Engineer: How does a small binder hold on to a surface built mostly from prolines and short greasy side chains, with few polar groups to grip and an acid here and there? Grease rewards close shape matching but gives little direction, while a buried acid wants a polar partner. That is the problem posed by this site on a carboxypeptidase regulatory-like domain-containing protein from Actinomycetota. The binder is a nanobody, and its three CDR loops have to solve it.
Target sequence: MKRFLPVLLLVPLLLAACGDDGSGADADSGVRGVVLLGPQCPVVQEASPCPDEPMPGVEVRALRDGSVVGRDRTDAVGRFEIALAPGTYVLQAIVGTDGPPPTAKPVNAIVLEGSFTDVTVPVDSGIR
Starting nanobody: QVQLVESGGGLVQPGRSLRLSCAASGYTITFRLMAWYRQAPGKQRELVASINSIGNTYYADSVKGRFTISRDNGKNTVYLQMNSLKPEDTAVYYCNVIGGDYWGQGTQVTVSS

Analyst: One caution first: a structure prediction model produced every structure and every binding outcome discussed here, and none was measured. The starting nanobody has no reliable predicted placement on the target, so at the outset there are no contacts to reason from.

Engineer: The first round makes three mutations: L to I at position 33 in CDR1, and N to D at 52 and I to V at 54, both in CDR2. What happens?

Analyst: Predicted binding is weaker, so the start remains the running best. Two of the mutations only reshape or trim a greasy side chain, while N52D adds a negative charge. Neither the old nor the new version settles into a dependable pose, so contacts can't explain the drop or divide the blame.

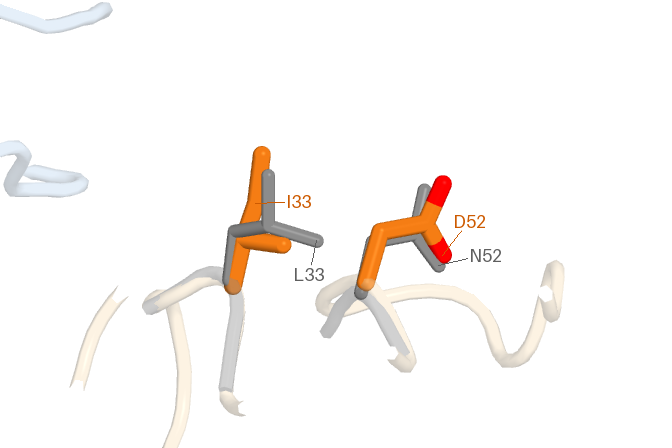
L33I and N52D in close-up, old side chains gray and new ones orange, with no target residue near enough to be drawn. Dashes in these pictures mark polar contacts in a single prediction; the text goes by what most predictions agree on, which may be fewer bonds.

Engineer: From that same start, the next round changes F to P at position 31 in CDR1 and Y to W at position 58 in CDR2.

Analyst: Predicted affinity rises by a large margin, and this pair becomes the running best. The nanobody now has a defined predicted pose. In it, W58 lies against the target's D75 and A76, while P31 only grazes the target's Q40 and E53. Tryptophan's broad aromatic surface may help at 58, but the two mutations arrive together, so neither can claim the gain alone.

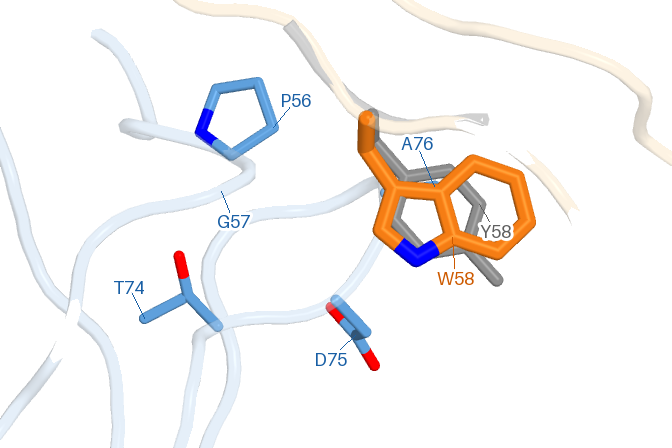
Y58W in close-up, with target residues P56, G57, T74, D75 and A76.

Engineer: With P31 and W58 in place, the next round takes S to G at position 50 and N to R at position 52, both in CDR2.

Analyst: This pair badly underperforms the running best in silico and is dropped. In the running best, S50's side chain hydrogen-bonds to the backbone of the target's A76 and also rests against that residue. N52 sits against the target's E53 and P56, and its side chain hydrogen-bonds to the backbone of P54. The variant loses its dependable pose, and these contacts with it. Glycine has no side chain to replace the serine's hydrogen bond, which probably contributes, though the arginine's share can't be separated.

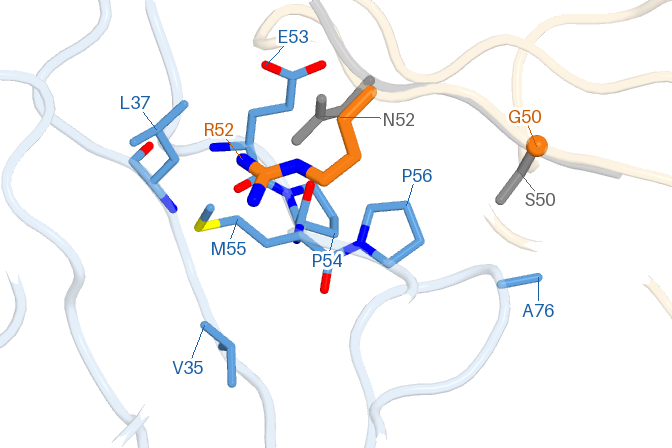
N52R and S50G in close-up, laid onto the earlier pose, with target residues including E53, P54, P56 and A76.

Engineer: Next come L to T at position 33, S to A at position 53 in CDR2, and I to F at position 98 in CDR3.

Analyst: The trio is predicted to bind far worse, and the running best stands. There, L33 nestles against the target's P54 and P56, I98 touches V77, and S53 hydrogen-bonds to E53 through both its backbone and its side chain. None of this survives in a confident pose. Alanine lacks the hydroxyl that serine offers the acid, a likely part of the loss, but three mutations at once leave the blame shared.

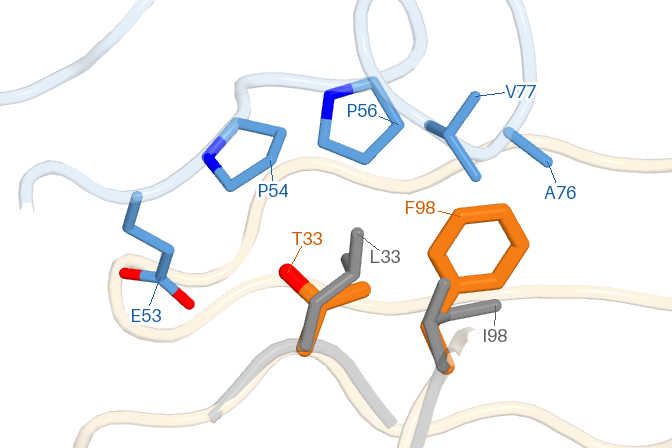
L33T and I98F in close-up, laid onto the earlier pose, with target residues E53, P54, P56, A76 and V77.

Engineer: Now P to H at position 31, L to I at position 33 and W to K at position 58.

Analyst: Predicted affinity falls steeply, so all three are discarded. The light touch of P31 on Q40 and E53, the packing of L33 on the two prolines and that of W58 on D75 and A76 all disappear with the pose. A lysine at 58 could in principle attract the acidic D75, but it has no aromatic face to lay against the surface, which may matter more. The combination doesn't prove it.

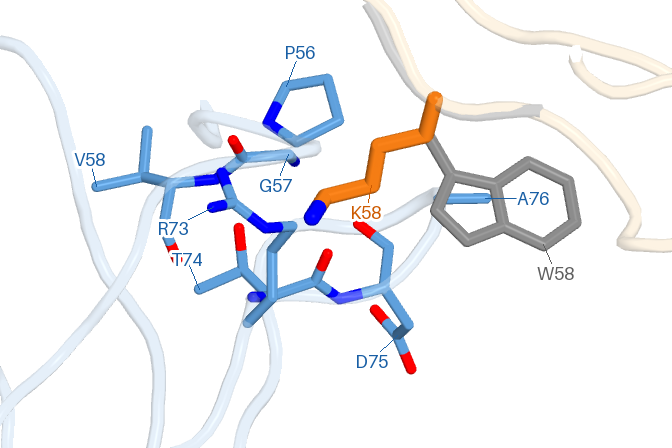
W58K in close-up, laid onto the earlier pose, with target residues including R73, T74, D75 and A76.

Engineer: A single mutation follows: N to F at position 56 in CDR2.

Analyst: This one strongly outperforms the running best in silico and replaces it. N56 had met only the target's P56. F56 reaches M55, P56, V58 and V95, a thoroughly greasy patch where a large nonpolar ring plausibly fits better than a polar amide. Nearby, I54 gains contact with the target's P102, while N52 gives up its hydrogen bond to the backbone of P54. As the only mutation in the round, N56F earns the credit.

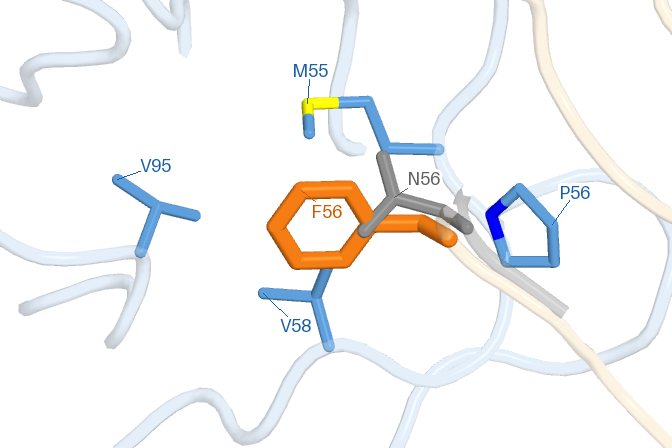
N56F in close-up, with target residues M55, P56, V58 and V95.

Engineer: With F56 now carried forward, what does W to F at position 58 do?

Analyst: Predicted binding is essentially unchanged, and W58 is retained. Phenylalanine keeps the same two partners, D75 and A76. The inference is that a nonpolar aromatic ring is enough here and that tryptophan's extra size adds little.

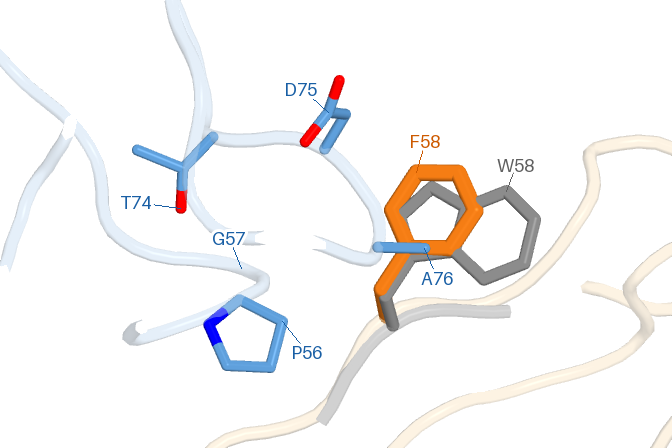
W58F in close-up, with target residues P56, G57, T74, D75 and A76.

Engineer: And L to F at position 33, again alone?

Analyst: It is predicted to bind far worse, so L33 stays. The contacts don't explain why: F33 still lies against P54 and P56, adds E53, and N52 even gains a hydrogen bond to E53. Phenylalanine's extra bulk may cost something that a contact list doesn't show, but that is a guess.

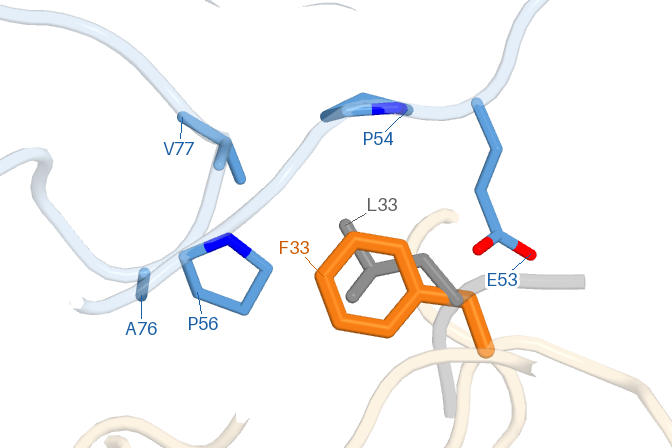
L33F in close-up, with target residues E53, P54, P56, A76 and V77.

Engineer: Then P to T at position 31.

Analyst: The prediction barely moves, and the running best keeps its proline. P31 now packs against the target's Q40. T31 makes only glancing contact with Q40 and E53, yet nothing much is lost, which suggests that this edge of the interface contributes little.

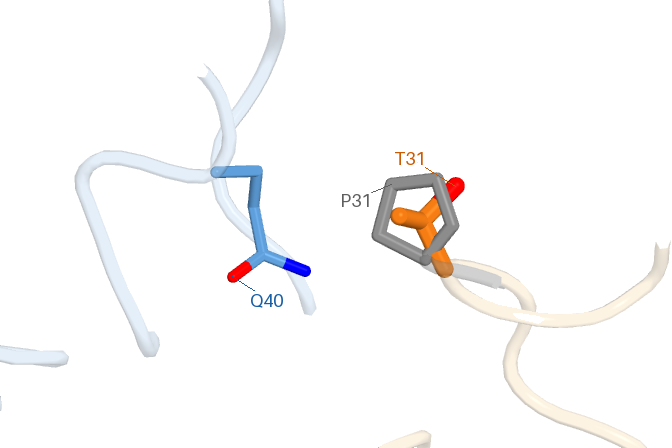
P31T in close-up, with target residue Q40.

Engineer: What about I to K at position 54 in CDR2?

Analyst: This mutation is expected to hurt, plainly though not drastically, and it isn't kept. I54 touches the target's L37 and P102, whereas K54 holds on to L37 alone. N52 recovers its hydrogen bond to the backbone of P54, but that doesn't make up the difference. A charged side chain is probably a poor match for these two greasy neighbors.

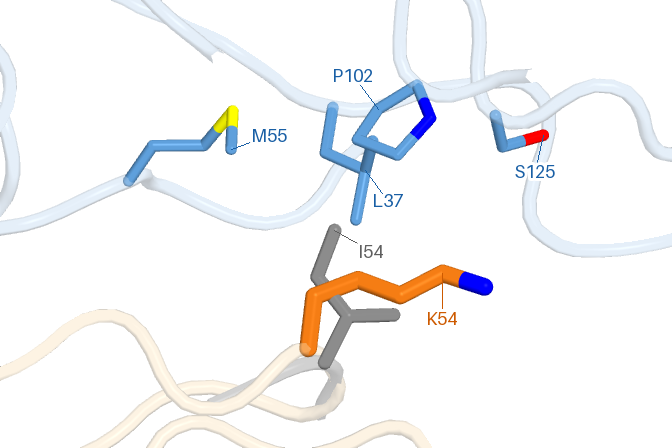
I54K in close-up, with target residues L37, M55, P102 and S125.

Engineer: The next round combines P to K at position 31, S to T at position 53 and F to M at position 56.

Analyst: Predicted binding is much weaker, and the running best is unchanged. The confident pose goes, taking with it the packing of P31 on Q40, the hydrogen bonds of S53 to E53 and the four-residue contact of F56. Methionine is greasy but has no ring, which may cost it at 56. Threonine keeps a hydroxyl, so its part in the failure is unclear.

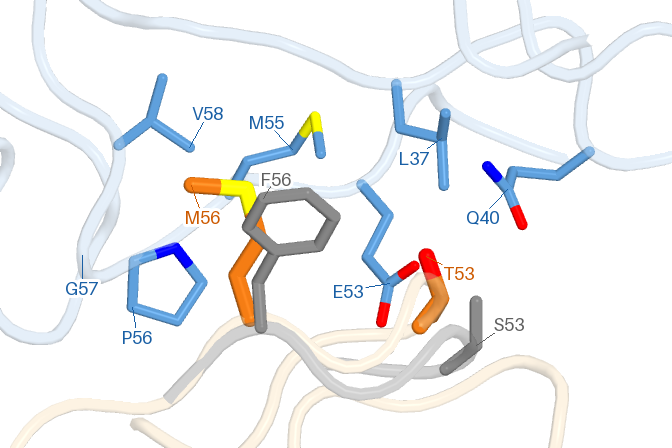
F56M and S53T in close-up, laid onto the earlier pose, with target residues including Q40, E53, M55, P56 and V58.

Engineer: Now F to L at position 56, T to V at position 57 and W to I at position 58, three neighbors in CDR2.

Analyst: The trio falls far short of the running best in silico. F56 and W58 lose their places on the target, as does T57, which had only brushed P56 and G57. This swap removes both aromatic rings at once. Leucine and isoleucine are still greasy, so the loss of aromatic surface is a reasonable suspect, with no way to tell which position matters more.

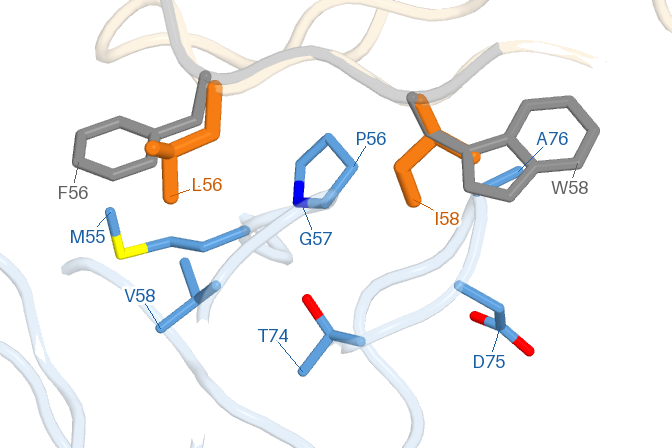
W58I and F56L in close-up, laid onto the earlier pose, with target residues including M55, P56, V58, D75 and A76.

Engineer: Next, L to Y at position 33, F to R at position 56 and W to Y at position 58.

Analyst: Predicted affinity drops sharply, and nothing is carried forward. The contacts at all three positions vanish with the pose. Arginine brings a positive charge to the greasy patch that F56 covers, the most obvious mismatch, though the two tyrosines may contribute as well.

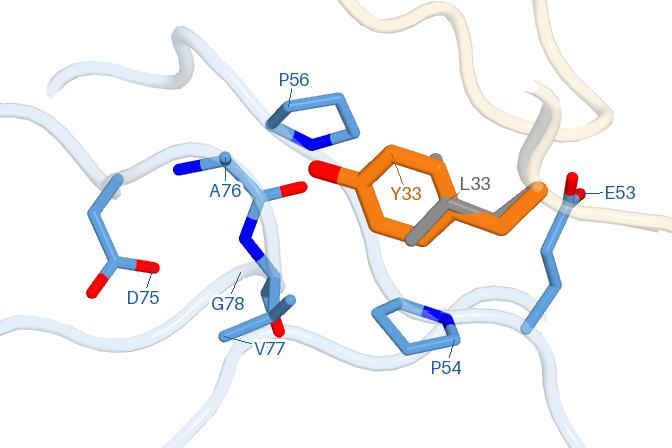
L33Y in close-up, laid onto the earlier pose, with target residues including E53, P54, P56, A76 and V77.

Engineer: The tyrosines return at positions 33 and 58, this time with N to F at position 52 and F56 left alone.

Analyst: The result is again predicted to be much worse, so the running best holds. N52 had rested against E53 and P56, and phenylalanine can't offer the acid a polar group. Keeping F56 doesn't rescue the pose, but the round can't say which of its three mutations does the damage.

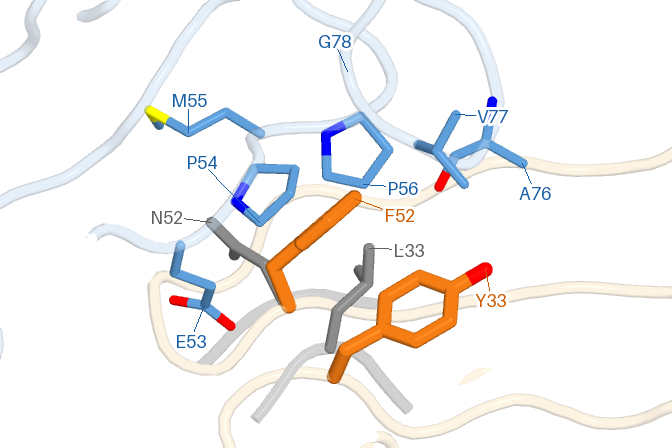
L33Y and N52F in close-up, laid onto the earlier pose, with target residues including E53, P54, M55, P56 and A76.

Engineer: And P to G at position 31, L to Y at position 33 and F to L at position 56?

Analyst: That combination is expected to hurt badly, and it is rejected. The contacts of P31 with Q40, L33 with the prolines and F56 with its patch are all lost. Leucine covers less surface than phenylalanine, a possible factor at 56, but L33Y is present too and the effects stay tangled.

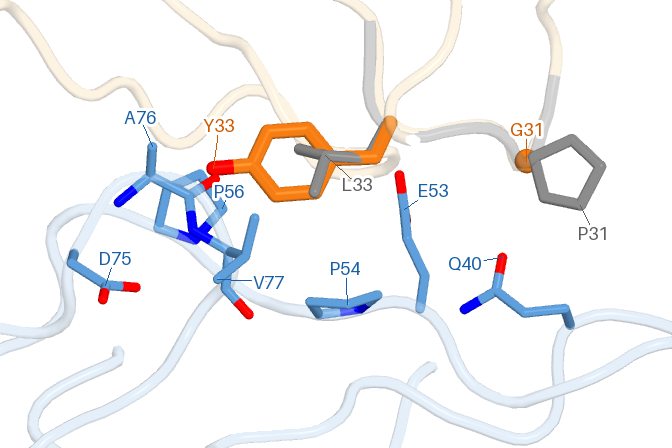
L33Y and P31G in close-up, laid onto the earlier pose, with target residues including Q40, E53, P54, P56 and A76.

Engineer: The next round pairs I to F at position 29 in CDR1 with T to I at position 57 and I to V at position 98 in CDR3.

Analyst: Predicted binding is stronger, a plain gain, and all three mutations enter the running best. Position 29 has no steady target contact before or after, and I57 only brushes P56 and G57, just as T57 did. The visible change is at 98, where a light touch on the target's V77 becomes firmer packing. The smaller valine may simply fit better, but the credit belongs to the set.

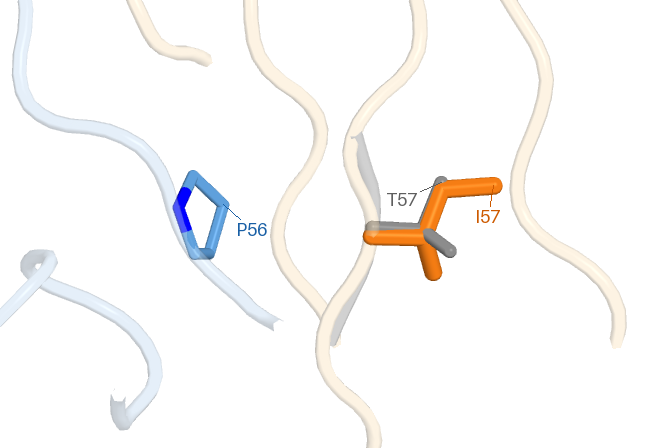
T57I in close-up, with target residue P56.

Engineer: Where does that leave the design?

Analyst: That was the last round, so this version is the overall best, predicted to bind far better than the start and with a confident pose. It differs from the start by F29, P31, F56, I57, W58 and V98.
Final sequence: QVQLVESGGGLVQPGRSLRLSCAASGYTFTPRLMAWYRQAPGKQRELVASINSIGFIWYADSVKGRFTISRDNGKNTVYLQMNSLKPEDTAVYYCNVVGGDYWGQGTQVTVSS

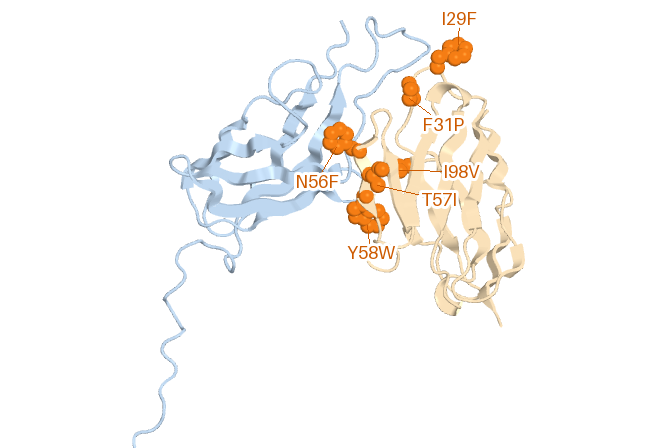
The whole final complex, target pale blue and binder pale orange, with side chains that differ from the start as orange spheres.

Engineer: So what does this target want from a binder?

Analyst: The predictions favor a mostly greasy CDR2 with a few well-placed polar groups. Position 56 has the clearest lesson: phenylalanine, covering M55, P56, V58 and V95, clearly beats asparagine on its own. Methionine, leucine and arginine appear only in failed combinations, so the case against them is softer. Position 58 suits a nonpolar aromatic on D75 and A76, with tryptophan and phenylalanine about equal. Lysine, isoleucine and tyrosine there fare badly only in company.

Position 33 favors leucine against P54 and P56. Phenylalanine hurts by itself, and isoleucine, threonine and tyrosine never appear in a successful round. Position 54 wants a greasy side chain near L37 and P102, and lysine is a poor choice.

The polar work falls to S50, which hydrogen-bonds to the backbone of A76, and to S53, which hydrogen-bonds to E53, with N52 resting against E53 and P56. Every round that changes any of them is predicted to do worse, though always alongside other mutations, so keeping them is prudent rather than proven. At 98, a small valine against V77 looks suitable, again without isolated proof. Position 31 is forgiving, at least between proline and threonine.

What to avoid, on these predictions, is charge on the greasy patches, added bulk at 33, and altering several contact positions at once, which tends to lose the pose and hide the reason.